The starting design was a 65-residue helical minibinder, and it had no reliably modelled position on its target, the sulfur oxidation c-type cytochrome SoxX from Gammaproteobacteria. All structures here were model-generated, and binding effects were predicted from them rather than measured.

Target sequence: MKTIISLIFLLPLSCSAPMQTPTSAIKQAENPGKQITFSRDKGNCLACHEIEDGESPGNIGPALKNLPSRFNNKKQLRDQIWDATRFNPETSMPPFGKNKIISEIEIDQVVDYLWGIK

Starting binder sequence: DLRRFLRWRELFLMVRRKVRAGVAAAGGGMSEEERRDARELERWAERQARGMARRLRRILAALAQ

The predicted pose of the binder on its target:
């Protein structure tokens, strides 16, 4: 019983691999924002958005790429994800933060991931 | 096409599931504002589903031509 728990803890050491500018070299398997973005029980962003590496995306919303060209900063993107209905009552985008569909930390992780997509 | 409808339906179902679970977990402890927000989110989700059903119906009608 106890030895299984110890083996699981060895995985965090790999998370400190070199972190450079957010480019295609970033470790996506260790990116919690990417996991949340694609998770059907959390972000589920492919339902409406085309995203790099995403299969069978919806097209109700714009493709998620080059977001710094659409938003002035990460906070503006974060506010959109937190409650898009404040900016467009007719949006199909869920209010992920307002209704706690995902946590505040998870929203920050999604923002960091999406901000780096080309 | 059908894959896009299923993905969108899955999003709607996920949202409704989380709202219902939160209401159930709160029992009598939910504030009036929280109840109102939950009710409005459910209405929002139903509006999304209704709009998608209309869009799908138009697509199927066009394909029947």
């Amino acid at each position: 019983m106890k030895t299984i728990i110890s083996l699981i803890f060895l995985l965090p050491l790999s998370c400190s691999a070199p972190m450079q500018t957010p480019t295609s070299a970033i470790k996506q398997a260790e990116n919690p924002g990417k996991q949340i973005t694609f998770s059907r029980d959390k972000g589920n962003c492919l339902a409406c958005h085309e995203i790099e590496d995403g299969e069978s995306p919806g097209n109700i919303g714009p493709a998620l790429k080059n977001l710094p060209s659409r938003f002035n900063n990460k906070k503006q993107l974060r506010d959109q994800i937190w409650d898009a209905t404040r900016f467009n009552p007719e949006t199909s985008m869920p209010p992920f933060g307002k209704n706690k569909i995902i946590s505040e930390i998870e929203i920050d992780q999604v923002v960091d991931y999406l901000w780096g997509i080309k | 096409d059908l894959r896009r409808f299923l993905r969108w339906r899955e999003l709607f179902l996920m949202v409704r599931r989380k709202v219902r679970a939160g209401v159930a977990a709160a029992g009598g402890g939910m504030s009036e504002e929280e109840r109102r927000d939950a009710r409005e989110l459910e209405r929002w989700a139903e509006r999304q589903a209704r709009g998608m059903a209309r869009r799908l119906r138009r697509i199927l009608a066009a394909l029947a031509q």

## Step 1: R7W

Basically, R7W pushed predicted binding upward from the start. The binder now took a defined position, with the tryptophan on its first helix lying against target R40, L46 and A47 and hydrogen bonding to target N44. The broad ring plausibly suited this partly nonpolar patch. The variant became the running best.

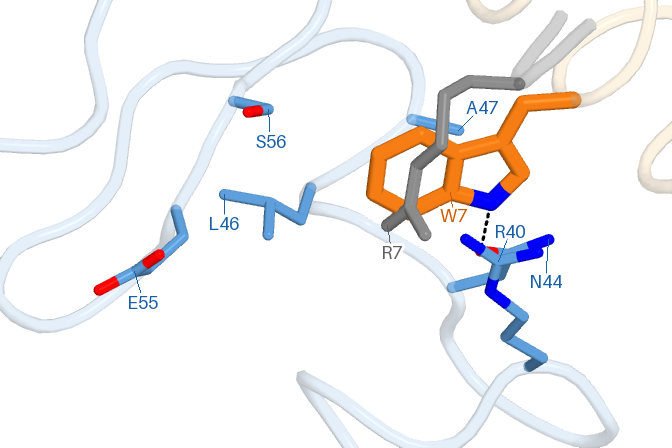
R7W beside target R40, N44, L46 and A47, with the old side chain gray, the new one orange and target residues blue. The close-ups each come from a single predicted structure, whose polar contacts are dashed; only those that persist from model to model count as bonds in the text.

## Step 2: A38T

The effect of A38T on predicted binding was strongly positive, and it was kept. Either residue at this second-helix position only grazed target N99, so local contacts did not explain the gain. Elsewhere, binder L11 replaced W8 against target A47, binder E34 gained a salt bridge to target K100, and binder D37 a backbone hydrogen bond to target N99. The binder may have reseated as a whole.

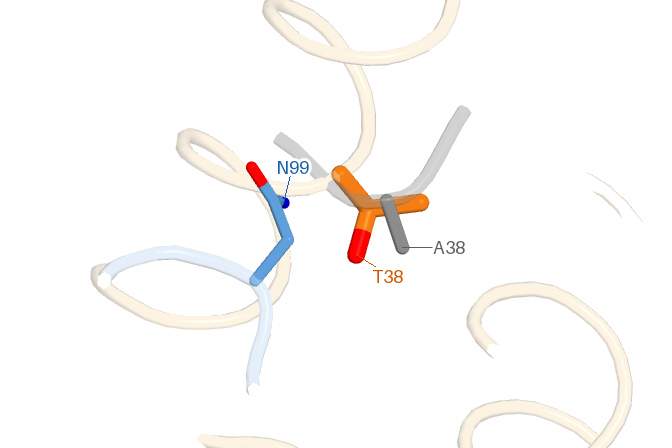
A38T beside target N99.

## Step 3: M14R

Had M14R been adopted, the model expected the target to be held far more weakly. The first-helix methionine had rested against target D41. Arginine could in principle pair with that acid, but the binder lost its defined position, leaving the cause unclear.

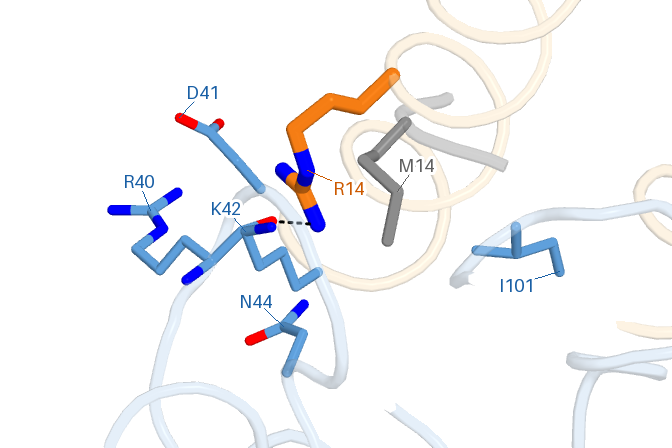
M14R with target R40, D41, K42 and I101.

## Step 4: L11F

Basically, L11F pushed predicted binding sharply downward. The first-helix leucine had nestled among target N44, A47 and P94, and with phenylalanine no dependable complex emerged. The rigid ring was probably too large for that space, so leucine stayed.

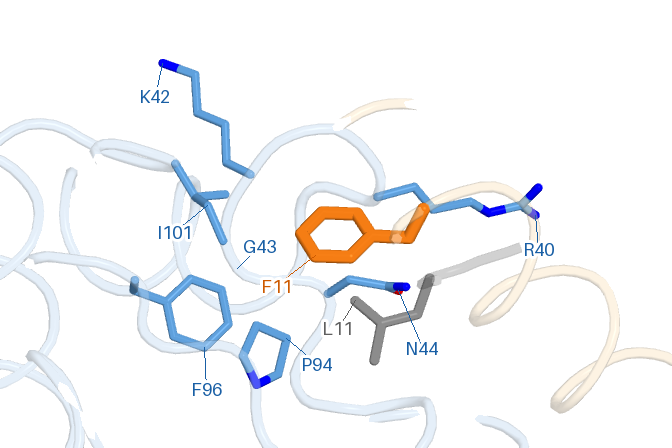
L11F near target N44, P94 and F96.

## Step 5: R55Y

The computed effect of R55Y on binding was negative, and it was dropped. The second-helix arginine had only brushed target N59 and I60, and tyrosine found no lasting partner. Despite some new packing elsewhere, binder W7 and Q48 lost their hydrogen bonds to target N44 and T91, and binder L11 left target A47. The cost may therefore have been indirect.

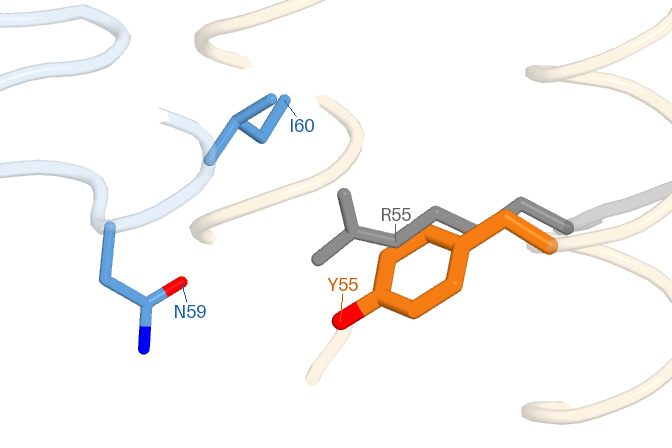
R55Y with target N59 and I60.

## Step 6: W8F

With W8F, the target was predicted to be held much more weakly. The first-helix tryptophan had leaned on target I60, whereas the phenylalanine variant could not be placed reliably. A smaller ring perhaps covered too little of that hydrophobic side chain. Tryptophan stayed.

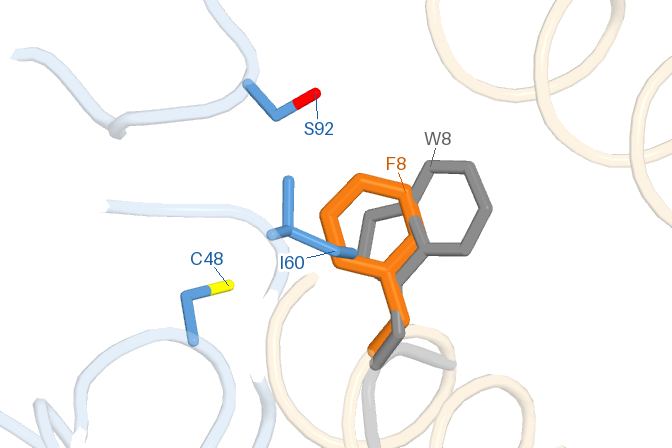
W8F near target C48, I60 and S92.

## Step 7: R47M

Basically, R47M left predicted binding about where it was. On the second helix, arginine's hydrogen bond to the backbone of target P89 gave way to methionine packing against target E90. One contact seemingly offset the other, and the running best kept arginine.

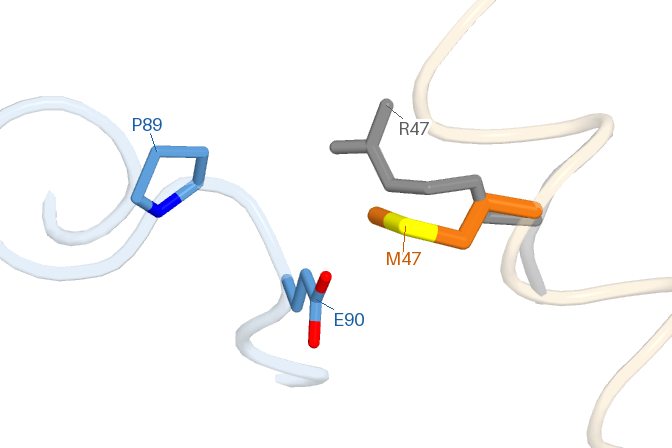
R47M beside target P89 and E90.

## Step 8: L41A

The effect of L41A on modelled binding was strongly negative, and it was set aside. The second-helix leucine had covered target P95 and N99, while alanine scarcely reached N99. The shorter side chain likely left a gap, which new contact between binder M14 and target I101 did not make up for.

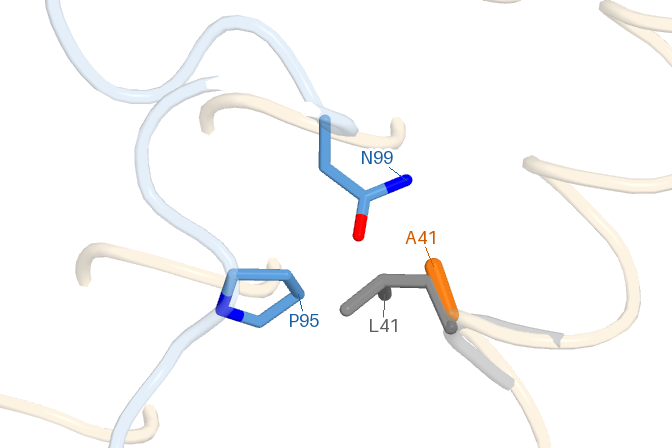
L41A with target P95 and N99.

## Step 9: R4M

Had R4M been adopted, the predicted hold on the target would have been far weaker. The first-helix arginine had hydrogen bonded to the backbone of target P57 and lain against G58. Methionine, whose side chain cannot donate that bond, met target I60 instead. Binder W7 and L11 also lost contacts, suggesting that arginine had helped align the helix.

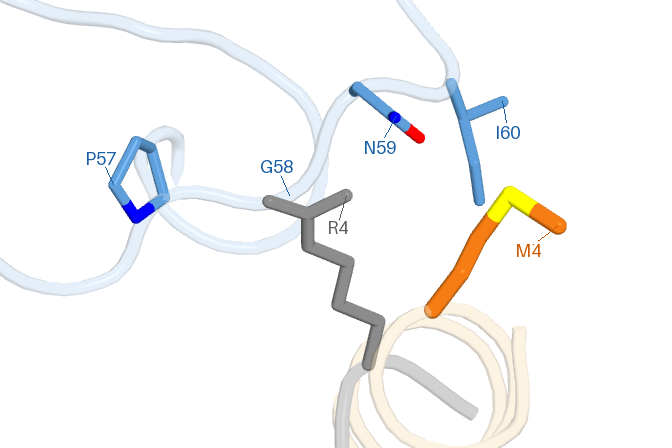
R4M along target P57, G58, N59 and I60.

## Step 10: W44I

Basically, W44I pushed computed binding steeply downward and was discarded. The second-helix tryptophan had spread across target S92 and P94 and hydrogen bonded to the backbone of T91. Isoleucine offers neither a flat ring nor a side-chain donor, which may be why no clear binding arrangement remained.

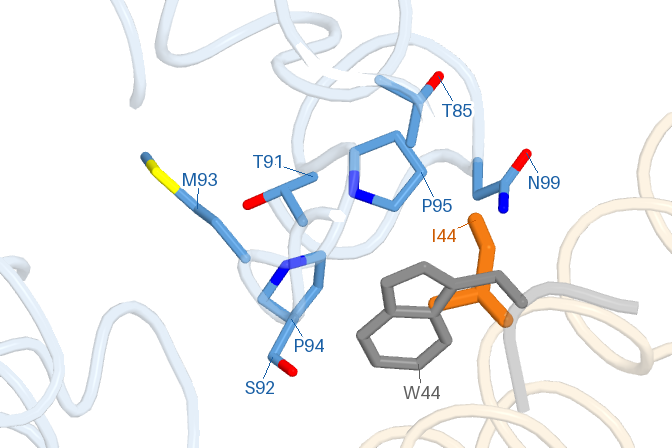
W44I near target T91, S92 and P94.

## Step 11: W8A

The predicted effect of W8A on binding was strongly negative, so the running best stood. Without the ring that had met target I60, the binder's placement became uncertain. Together with W8F, this suggested a need for tryptophan's large surface.

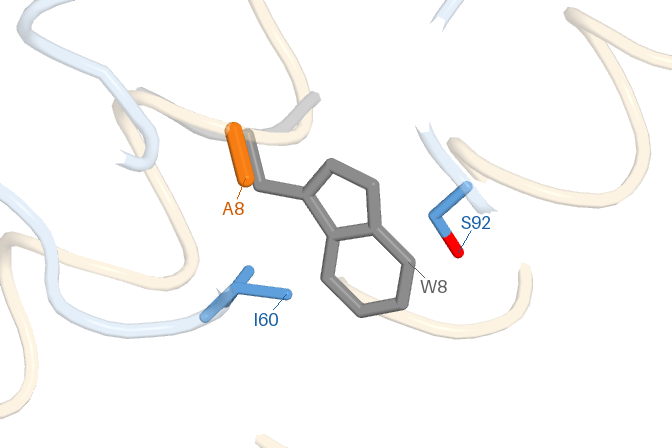
W8A beside target I60 and S92.

## Step 12: W44Y

With W44Y, the target was expected to be held far more weakly, and tryptophan was retained. Tyrosine is aromatic and can donate a hydrogen bond, yet it gave no trustworthy complex. Reaching the backbone of target T91 while covering S92 and P94 probably depended on tryptophan's particular shape.

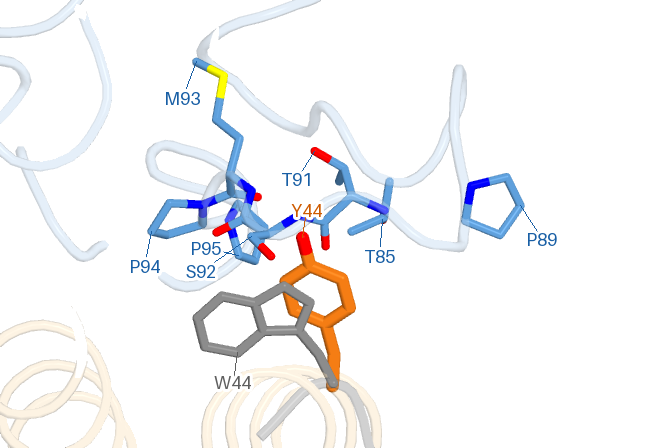
W44Y laid onto the earlier design's pose, with target T91, S92 and P94.

## Step 13: W7R

Basically, W7R pushed predicted binding upward, giving a new running best. Arginine kept tryptophan's contacts with target R40, N44, L46 and A47 and added a hydrogen bond to the backbone of target S56. That bond perhaps outweighed the nearby like charge of target R40 and binder Q48's lost bond to target T91.

This reversed step 1, with A38T the only other difference. The preference at binder position 7 thus appeared to depend on the rest of the design.

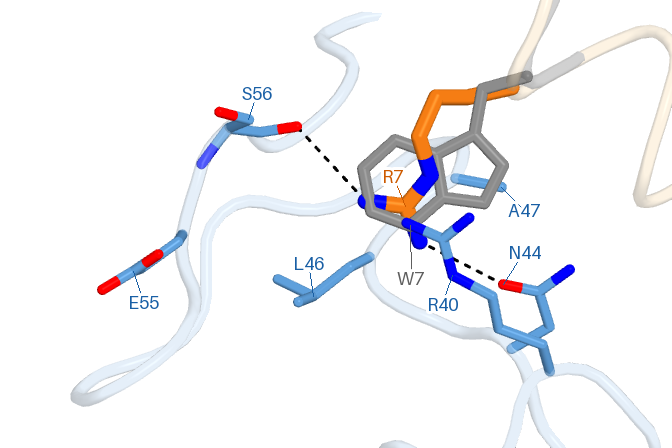
W7R among target R40, N44, L46, A47 and S56.

## Step 14: M14R

The effect of M14R on predicted binding, now alongside binder R7, was negative. Methionine had touched target D41 and I101, whereas arginine formed a salt bridge with D41 and lay against target R40. Meanwhile, binder R7 lost its hydrogen bond to target N44, and binder R47 a salt bridge to target E90. The new charge pair apparently did not repay those losses, and methionine stayed.

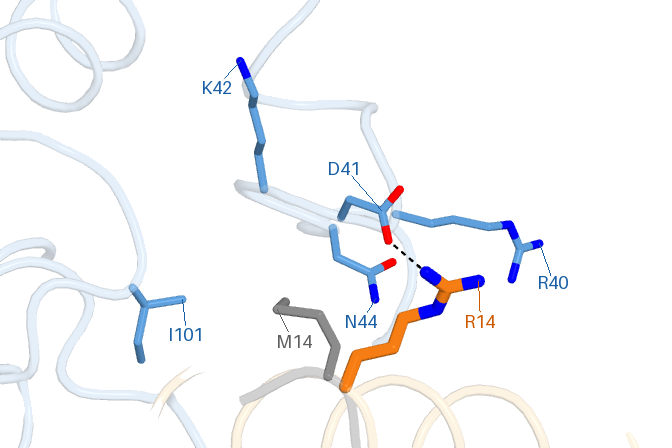
M14R near target R40, D41, N44 and I101.

## Step 15: L41F

With L41F, the target was predicted to be held more tightly, and the substitution was carried forward. Phenylalanine covered target P95 and N99 as leucine had, while binder V19 newly reached target N99 and I101, and binder W44 reached target P95. Read beside L41A, this suggested that hydrophobic bulk here helped both helices close against the target.

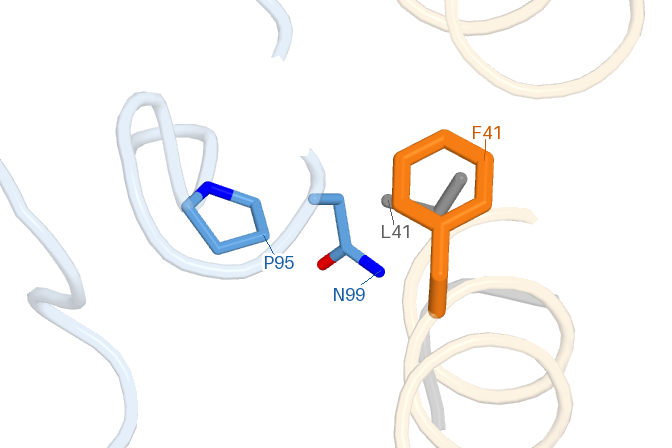
L41F with target P95 and N99.

## Step 16: E10S

Basically, E10S made little difference to predicted binding and was not kept. The first-helix glutamate had packed and formed a salt bridge with target R40, which serine only skimmed. Binder R7 also left R40 but gained a hydrogen bond to the backbone of target E55, possibly compensating.

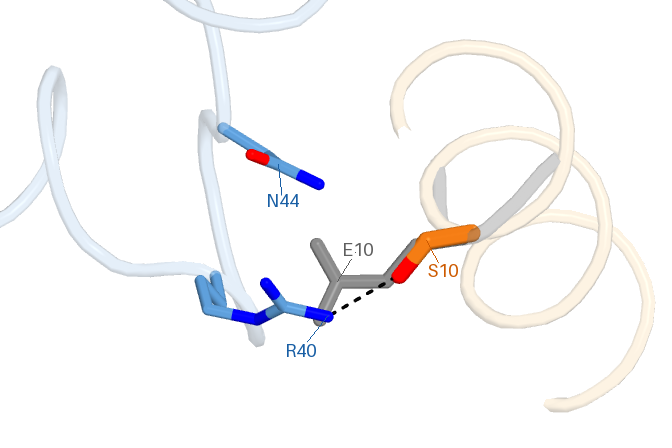
E10S beside target R40 and N44.

## The overall best

The best design came from step 15 and differed from the start by A38T+L41F. It was predicted to bind far better than the start, through a confidently modelled interface.

Final binder sequence: DLRRFLRWRELFLMVRRKVRAGVAAAGGGMSEEERRDTREFERWAERQARGMARRLRRILAALAQ

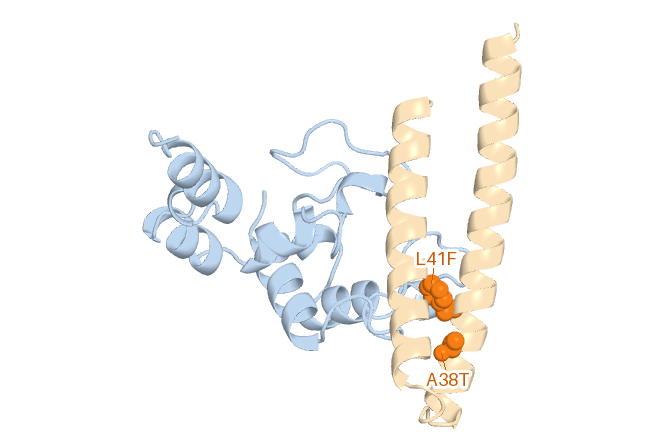
The whole final complex, with the target pale blue, the binder pale orange and the A38T+L41F side chains as orange spheres.

## What this target wants from a binder

The predictions favored two helices presenting closely fitted hydrophobic side chains to a surface made mostly of loops. The binder's main supports were W8 against target I60, W44 across target T91 to P95, L11 among target N44, A47 and P94, and a bulky residue at 41, preferably phenylalanine, over target P95 and N99.

They also favored binder arginine at 4, methionine at 14 and threonine at 38, though threonine made little direct contact. With T38 present, arginine outranked tryptophan at 7. Binder positions 10 and 47 each tolerated the one substitution tried.

The changes to avoid, by these predictions, were shrinking binder W8, W44 or residue 41, enlarging L11 to phenylalanine, and making R4M or R55Y. Arginine at 14 was disfavored too, even when it formed a salt bridge with the target.